A minibinder against the RING finger protein vilya

The surface covered by the binder lay mostly on loops of RING finger protein vilya, isoform X2, from Rhagoletis. It ran from a patch of leucine, valine and tyrosine side chains to a proline-rich loop bearing a tryptophan. All structures and binding effects described here were computed, not measured.

The target sequence was: MENESLHSDFNPNGGLKLPNDVGLYWIHCNRCYEIYVHKRRRIFLLACYHTICEVCVGVPSANTVTVPNEVNCPLCKKVQRFRVLCNMMPSHFKELFTPEPWREPTERVLTFQSNQRQSFLKAMSRKSTELEEIKRKRKLLEIKSKTKYEKYEQLQYERKRLEREVRKLKEQELQQKRFKNLL

The starting design, a helical minibinder of 66 residues, was: DKEYDKLVEKAKKLQDDFYDGDEKALEKIEKTFKEMMDVMERHGFSEEAKRSLKRNYNQFLGLPDN

This is the structural model for those sequences.
Amino acid sequence: MENESLHSDFNPNGGLKLPNDVGLYWIHCNRCYEIYVHKRRRIFLLACYHTICEVCVGVPSANTVTVPNEVNCPLCKKVQRFRVLCNMMPSHFKELFTPEPWREPTERVLTFQSNQRQSFLKAMSRKSTELEEIKRKRKLLEIKSKTKYEKYEQLQYERKRLEREVRKLKEQELQQKRFKNLL
Amino acid sequence: DKEYDKLVEKAKKLQDDFYDGDEKALEKIEKTFKEMMDVMERHGFSEEAKRSLKRNYNQFLGLPDN
């Protein structure tokens, strides 16, 4: 049973369900899961329809003499043409990333978006499972630490008690020694 | 439908803002879709149109198919 004094946040569903707002972050690097809307890195759309960040493909952010027009996809292990994801993409690429509820998307768009959402959900499920295990291990260590501290306190109390008894016996011995010398 | 079309254009701009990194646009996007549903109800859109928008609204939120 969980101890209320630990103040840990348990997810009783085991992290199998994700919040609705997490789904809006489905655009991500398919390798490292860097989130597109956080804008920490450029994310590229590769001809294989994987989205990979600039770090995972190895394109430097610093100025170079030439800018490559192809990259090696770390998932397909093949050289691919690419585009930088942005709101200024040609519309047939932009529709892959922007659902339009007012019109029916093509099967290509639906497949791409579904694959991206499944990739993200699988990654979040793995992370949630890892988090729950870390929380469990942390709680066990906290209990073990508390038990050791309590045992340490008990030993300190006994040490102090024995020290008092030794001092008391030494005083009694000294008193007896003084009494004998008077005689 | 002129009122509905204005809401569609508003939603498109808010989506661009969100995908440019303005995460505060998310709340405005949700409000706009609720207004779109309200307009559909008031203006007598077909039940198929309402179901389509509800389905696509869930897809926009990134919910799994269900």

Each trial mutated the template, meaning the best design so far. The first made D20K in binder helix 1, where Asp20 hydrogen-bonded to target Asn87. The prediction was a large loss of binding. The variant could not be placed reliably on the target, so the cause was uncertain, although a long, positive lysine may be a poor substitute for a short hydrogen-bond acceptor.

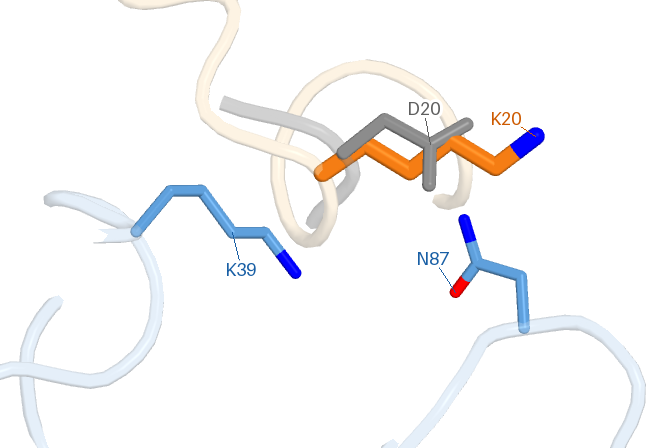
D20K overlaid on the earlier pose, with the old side chain gray, the new one orange, and target Lys39 and Asn87 blue. Each close-up shows one of several predicted models, with close polar atoms joined by dashes; the text goes by what most predictions agree on, which may be fewer bonds.

G62Y replaced a binder loop glycine that only grazed target Gly23 and Arg117. Modelled binding was weaker than the template's. No dependable pose emerged to explain this, but the loop may need the small size or backbone freedom of glycine.

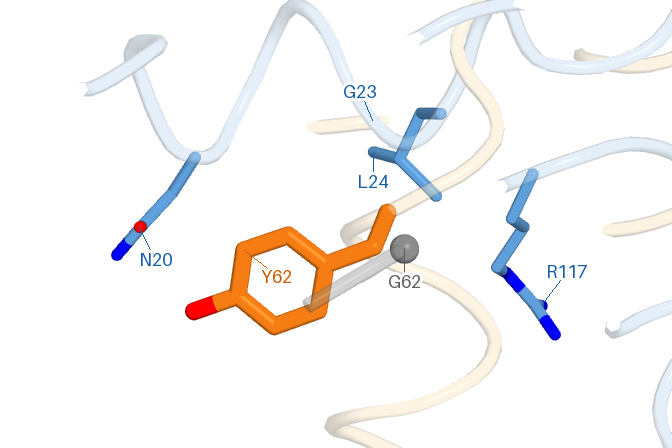
G62Y overlaid on the earlier pose, with target Asn20, Gly23, Leu24 and Arg117.

L53F enlarged a leucine in binder helix 3 that rested on target Pro101. The mutation was predicted to be beneficial and entered the template. Phe53 reached both Pro101 and Trp102 of the target, and binder Phe33 also gained contact with that tryptophan. Aromatic faces pack well against proline and tryptophan rings, which probably explained the gain.

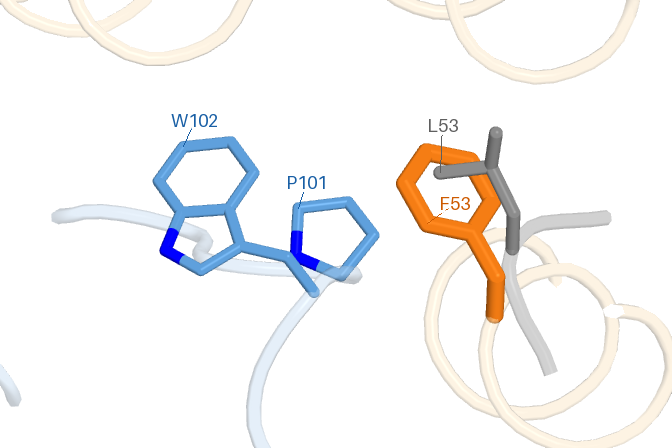
L53F beside target Pro101 and Trp102.

G62I changed the binder's loop glycine, which now brushed target Leu18 and Arg117. The calculation indicated sharply reduced binding. As with tyrosine, the bound arrangement was uncertain. That aromatic and branched side chains both did harm suggested little tolerance for bulk or stiffness here.

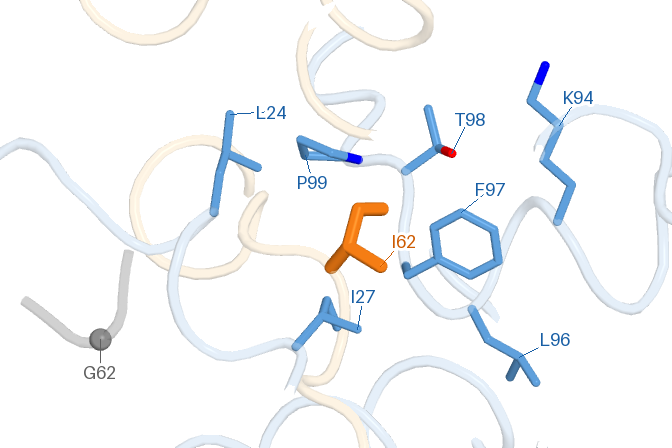
G62I overlaid on the earlier pose, with target residues including Leu24, Ile27, Lys94 and Phe97.

The next trial combined E23M, F53I and N56L. Glu23, in a binder loop, had hydrogen-bonded to target Tyr25 and His38, Phe53 had covered target Pro101 and Trp102, and Asn56 had bonded to the target backbone at Pro101 and Arg103. The variant was expected to bind more weakly than the template. Those hydrogen bonds vanished, Ile53 touched only target Trp102, and binder Phe33 left the proline-rich loop. Either the polar or the packing losses could have been responsible.

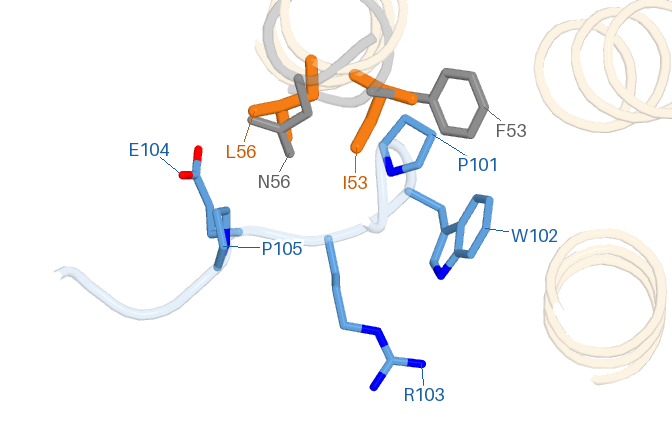
N56L and F53I beside the target loop from Pro101 to Pro105.

E23A alone shortened the same glutamate, which besides its hydrogen bonds had lain against target Tyr25 and Val37. It was predicted to be detrimental. Ala23 merely skimmed target Leu24, the binder moved, and its Tyr19 exchanged contact with target Val37 for Asn87. The glutamate's reach and polarity apparently helped to hold this template in place.

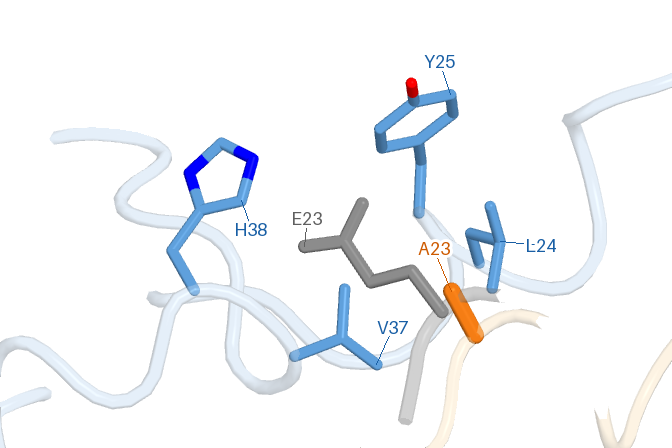
E23A with target Leu24, Tyr25, Val37 and His38.

Y19F, F33Y and N56R altered all three binder helices. Tyr19 had touched target Tyr36, Val37 and Thr98 and hydrogen-bonded to Lys39 and the Phe97 backbone, while Phe33 and Asn56 both met target Pro101. The forecast was enhanced binding, and all three mutations were carried forward.

In a shifted pose, Phe19 lay against target Tyr36, Asn87, Lys94 and Phe97, and Tyr33 added a hydrogen bond to the backbone of target Pro99. Arg56 kept the asparagine's backbone bonds, stretched along the target loop to Pro105 and formed a salt bridge with its Glu104. A firmer hold on that loop was a plausible cause, but no single mutation could be credited.

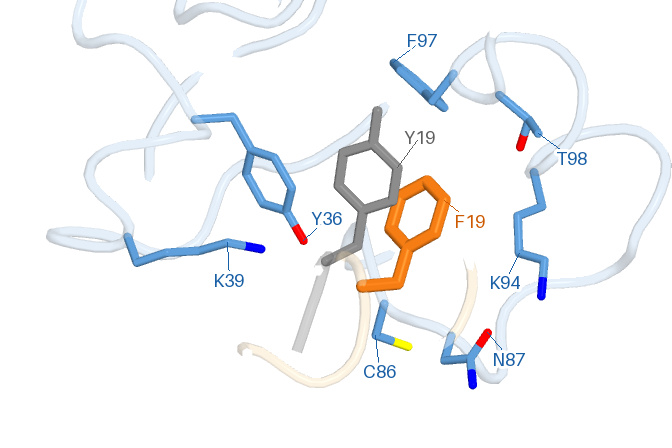
Y19F among target Tyr36, Lys39, Asn87, Lys94 and Phe97.

F53N put a small amide in place of the ring that spanned target Pro101 and Trp102. Computed binding was far weaker than the template's. Asn53 hydrogen-bonded to the backbone of target Pro101, but this apparently could not repay the lost nonpolar packing.

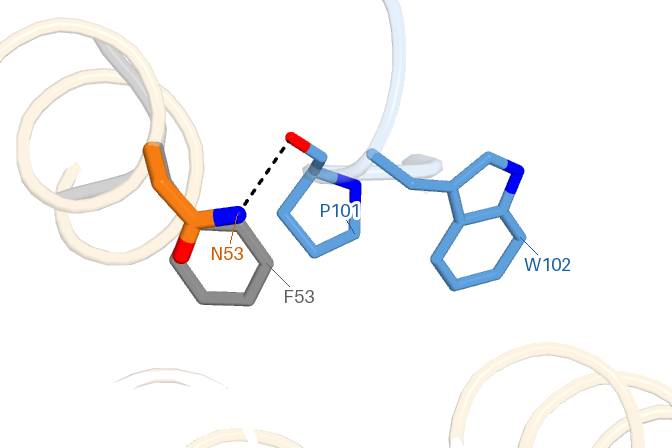
F53N with target Pro101 and Trp102, the old binder overlaid on the new pose.

Y33M, F53M and R56N changed three binder residues gathered around target Pro101. Together they were predicted to be unfavorable. The binder moved, Met33 lacked the hydrogen bond to target Pro99, and Asn56 lacked the salt bridge to target Glu104, although Met53 kept the phenylalanine's partners. The lost polar contacts may have mattered, but their effects were not separated.

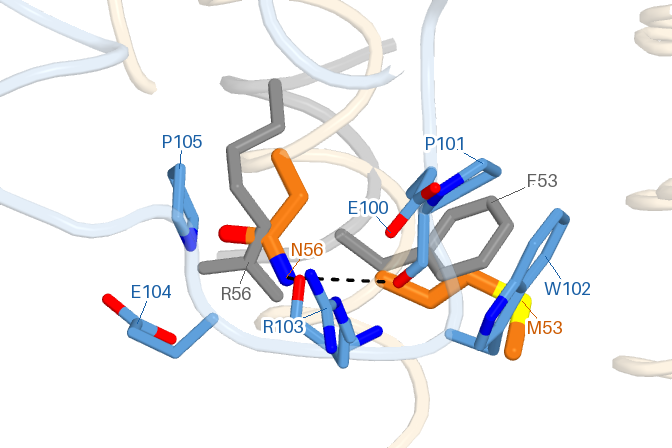
R56N and F53M beside the target loop from Glu100 to Pro105.

Q15M replaced a glutamine in binder helix 1 that touched target Thr98 and hydrogen-bonded to the Pro99 backbone. Predicted binding improved, and the variant became the template. Met15 packed against both residues, and as the pose adjusted, binder Phe18 gained packing against target Lys39, and binder Gln59 against target Arg117. A flexible nonpolar chain seemed worth more than the hydrogen bond, perhaps because binder Tyr33 already bonded to the backbone of that proline.

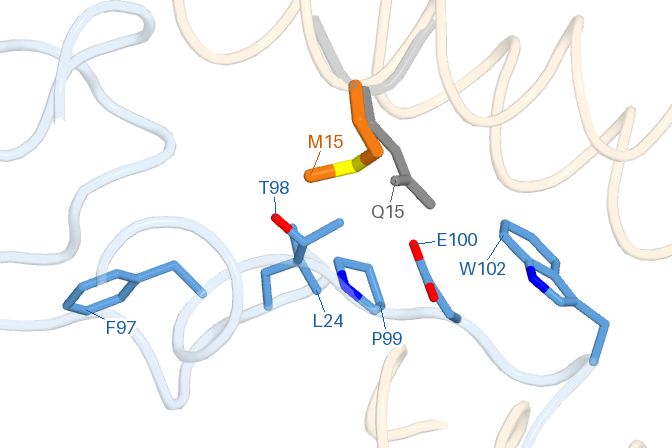
Q15M with target residues including Thr98, Pro99 and Trp102.

F18A, E30I and Y57R came next. Phe18 had nestled among target Leu24, Tyr36, Val37 and Lys39, whereas Glu30 had no lasting contact and Tyr57 scarcely reached target Pro101. The variant's modelled binding fell below the template's. Ile30 found target Pro19 and Arg57 settled on target Pro101, but Ala18 made only glancing contact and the pose changed. Losing the ring probably outweighed the additions.

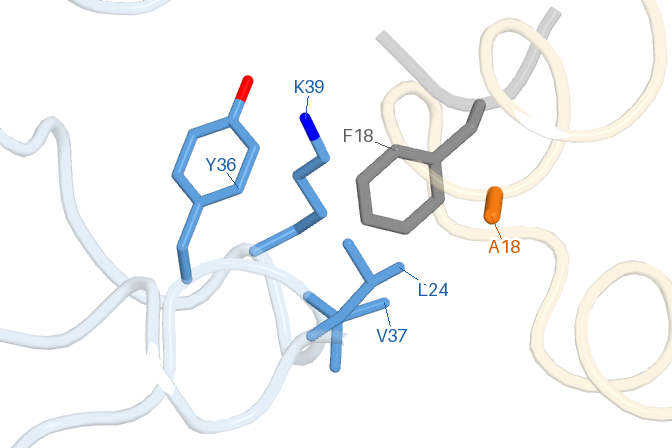
F18A with target Leu24, Tyr36, Val37 and Lys39.

F18L, D20E and F53R changed that same phenylalanine, the aspartate bonded to target Asn87, and the ring over target Pro101 and Trp102. The set was predicted to be highly detrimental. In the altered pose Glu20 kept the hydrogen bond, but Leu18 held only target Val37 and Arg53 only target Trp102. Reduced packing at the two aromatic positions was the likeliest cause.

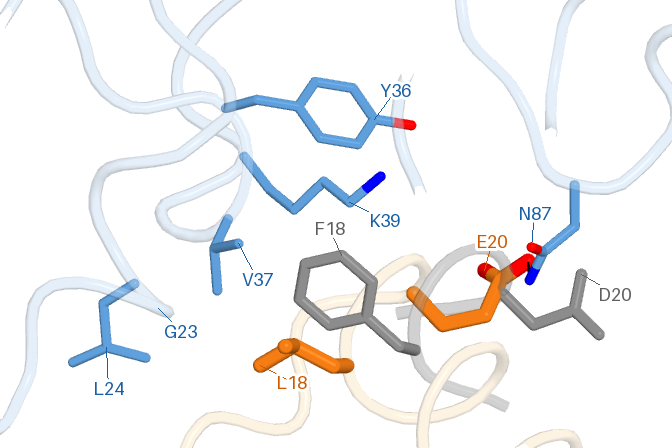
F18L and D20E with target residues including Leu24, Val37, Lys39 and Asn87.

D5E, F18Y and F19L all lay in binder helix 1. Asp5 had no regular partner, Phe18 occupied the patch around target Val37, and Phe19 touched target Tyr36, Leu85, Asn87, Lys94 and Phe97. The calculation pointed to reduced binding. Glu5 stayed unengaged, while Tyr18 hydrogen-bonded to the backbone of target Gly23 but packed only against Val37. Leu19 gained hydrogen bonds through its backbone yet lost packing against the target's aromatic rings. The new bonds seemingly did not compensate in the shifted complex.

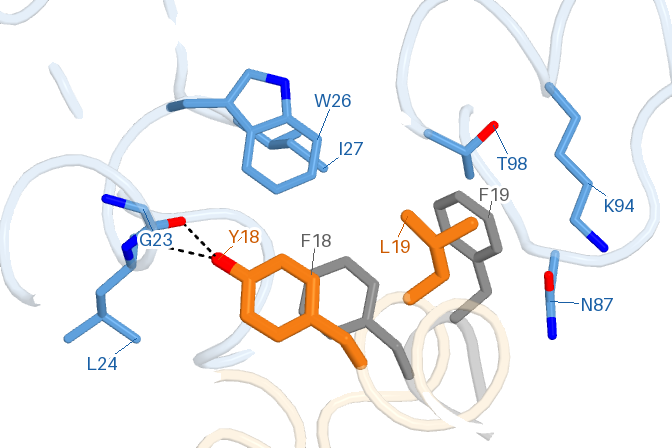
F19L and F18Y with target residues including Gly23, Leu24, Asn87 and Lys94.

R55Q removed the charge from an arginine in binder helix 3 that formed a salt bridge with target Glu104. Expected binding was on par with that of the template, which was retained. Gln55 made no persistent contact. The bridge appeared dispensable, possibly because binder Arg56 paired with the same glutamate.

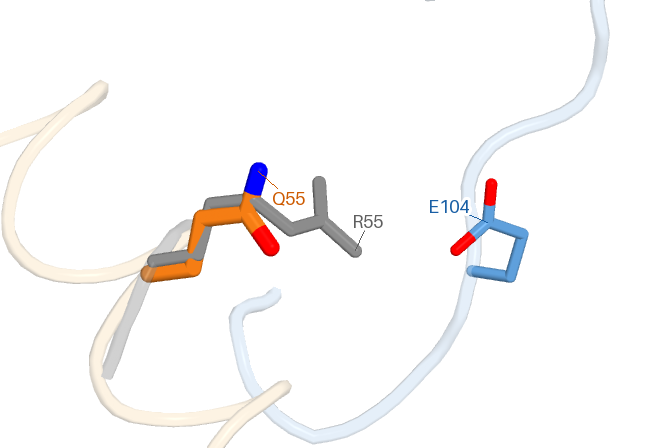
R55Q beside target Glu104.

A11I, M15V and D20R changed binder residues that had touched, respectively, target Trp102, the Thr98 and Pro99 pair, and Asn87. The combination was predicted to harm binding. Ile11 still met the tryptophan, but the pose moved and binder Lys12 lost it. Val15 fell short of target Pro99, and Arg20 touched target Asn87 without a hydrogen bond. Any of these losses could have contributed.

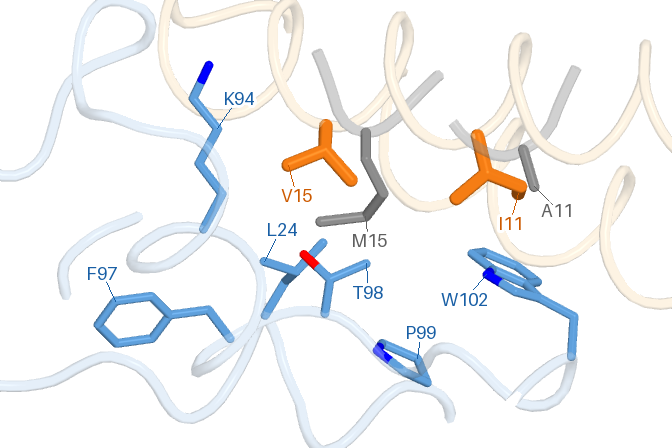
M15V and A11I with target residues including Thr98, Pro99 and Trp102.

Another trial joined D16A, E27Y and M36V. Asp16 had leaned on target Asn87 and formed a salt bridge with target Lys94. In binder helix 2, Glu27 had no stable contact and Met36 touched target Trp102. Predicted binding dropped greatly. Ala16 lost the bridge, neither Tyr27 nor Val36 engaged the target, and binder Phe18 parted from target Lys39 as the pose shifted. The two shortened side chains were the more plausible causes, though neither was tested alone.

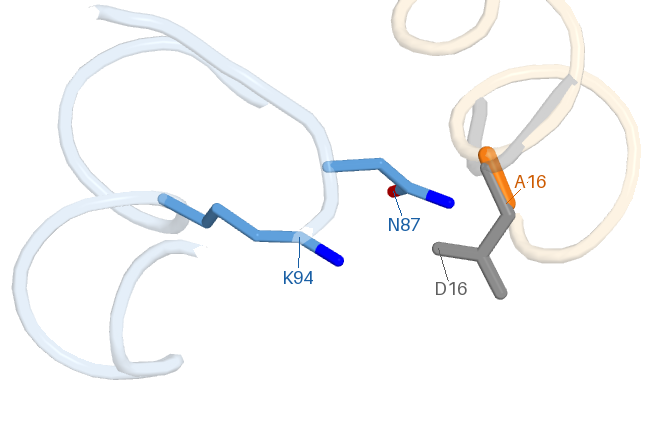
D16A beside target Asn87 and Lys94.

F53H, R56M and L61A lay along binder helix 3. Phe53 and Arg56 had held the target's proline-rich loop, while Leu61 lightly touched target Val22, Gly23 and Leu24. The variant was computed to bind far more weakly than the template. In a changed pose His53 kept target Pro101 but lost Trp102, and Met56 lay on the loop's prolines without hydrogen bonds or a salt bridge. Ala61 remained peripheral, so the damage more probably arose at the other two positions.

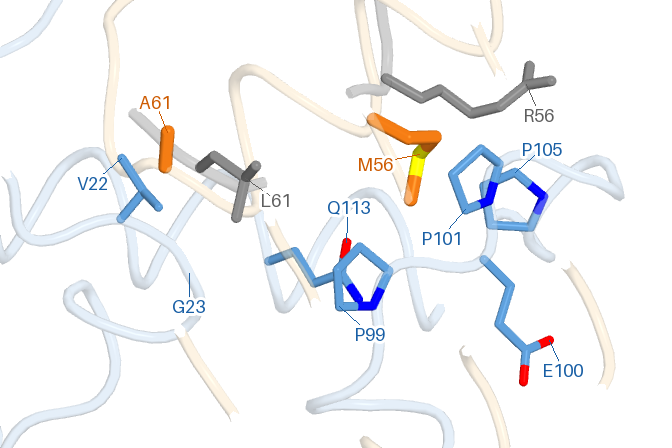
R56M and L61A with target residues including Val22, Gly23, Pro99, Pro101 and Pro105.

The best design was the template reached with Q15M, which also carried L53F, Y19F, F33Y and N56R. It was predicted to bind far better than the starting design, and its interface was modelled with confidence.

Its sequence was: DKEYDKLVEKAKKLMDDFFDGDEKALEKIEKTYKEMMDVMERHGFSEEAKRSFKRRYNQFLGLPDN

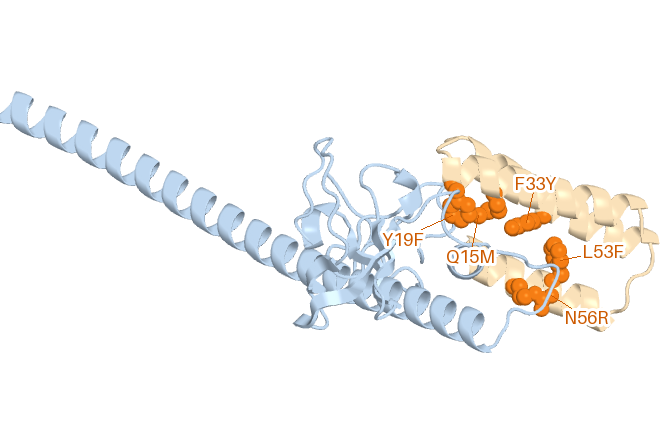
The final complex, with the target pale blue, the binder pale orange, and side chains that differ from the start as orange spheres.

The predictions favored a binder that held two regions of the target. At the proline-rich loop, they preferred phenylalanine at binder position 53, against target Pro101 and Trp102, and methionine at position 15, against target Thr98 and Pro99; single mutations supported both. Binder Tyr33 and Arg56 supplied hydrogen bonds to the loop's backbone, and Met36 helped to enclose the tryptophan. Across the surface from target Val37 to Asn87 and Lys94, the favored binder offered phenylalanines at positions 18 and 19 for broad packing, with aspartates at 16 and 20 for a salt bridge and a hydrogen bond. Apart from Asp20, these further preferences rested on combined mutations.

The predictions argued against smaller or more polar replacements for the binder's Phe18, Phe19 and Phe53, a positive charge at position 20, removal of Glu23, and bulky residues in place of Gly62. They tolerated losing the salt bridge from binder Arg55, and generally favored keeping close nonpolar packing over trading it for a new hydrogen bond.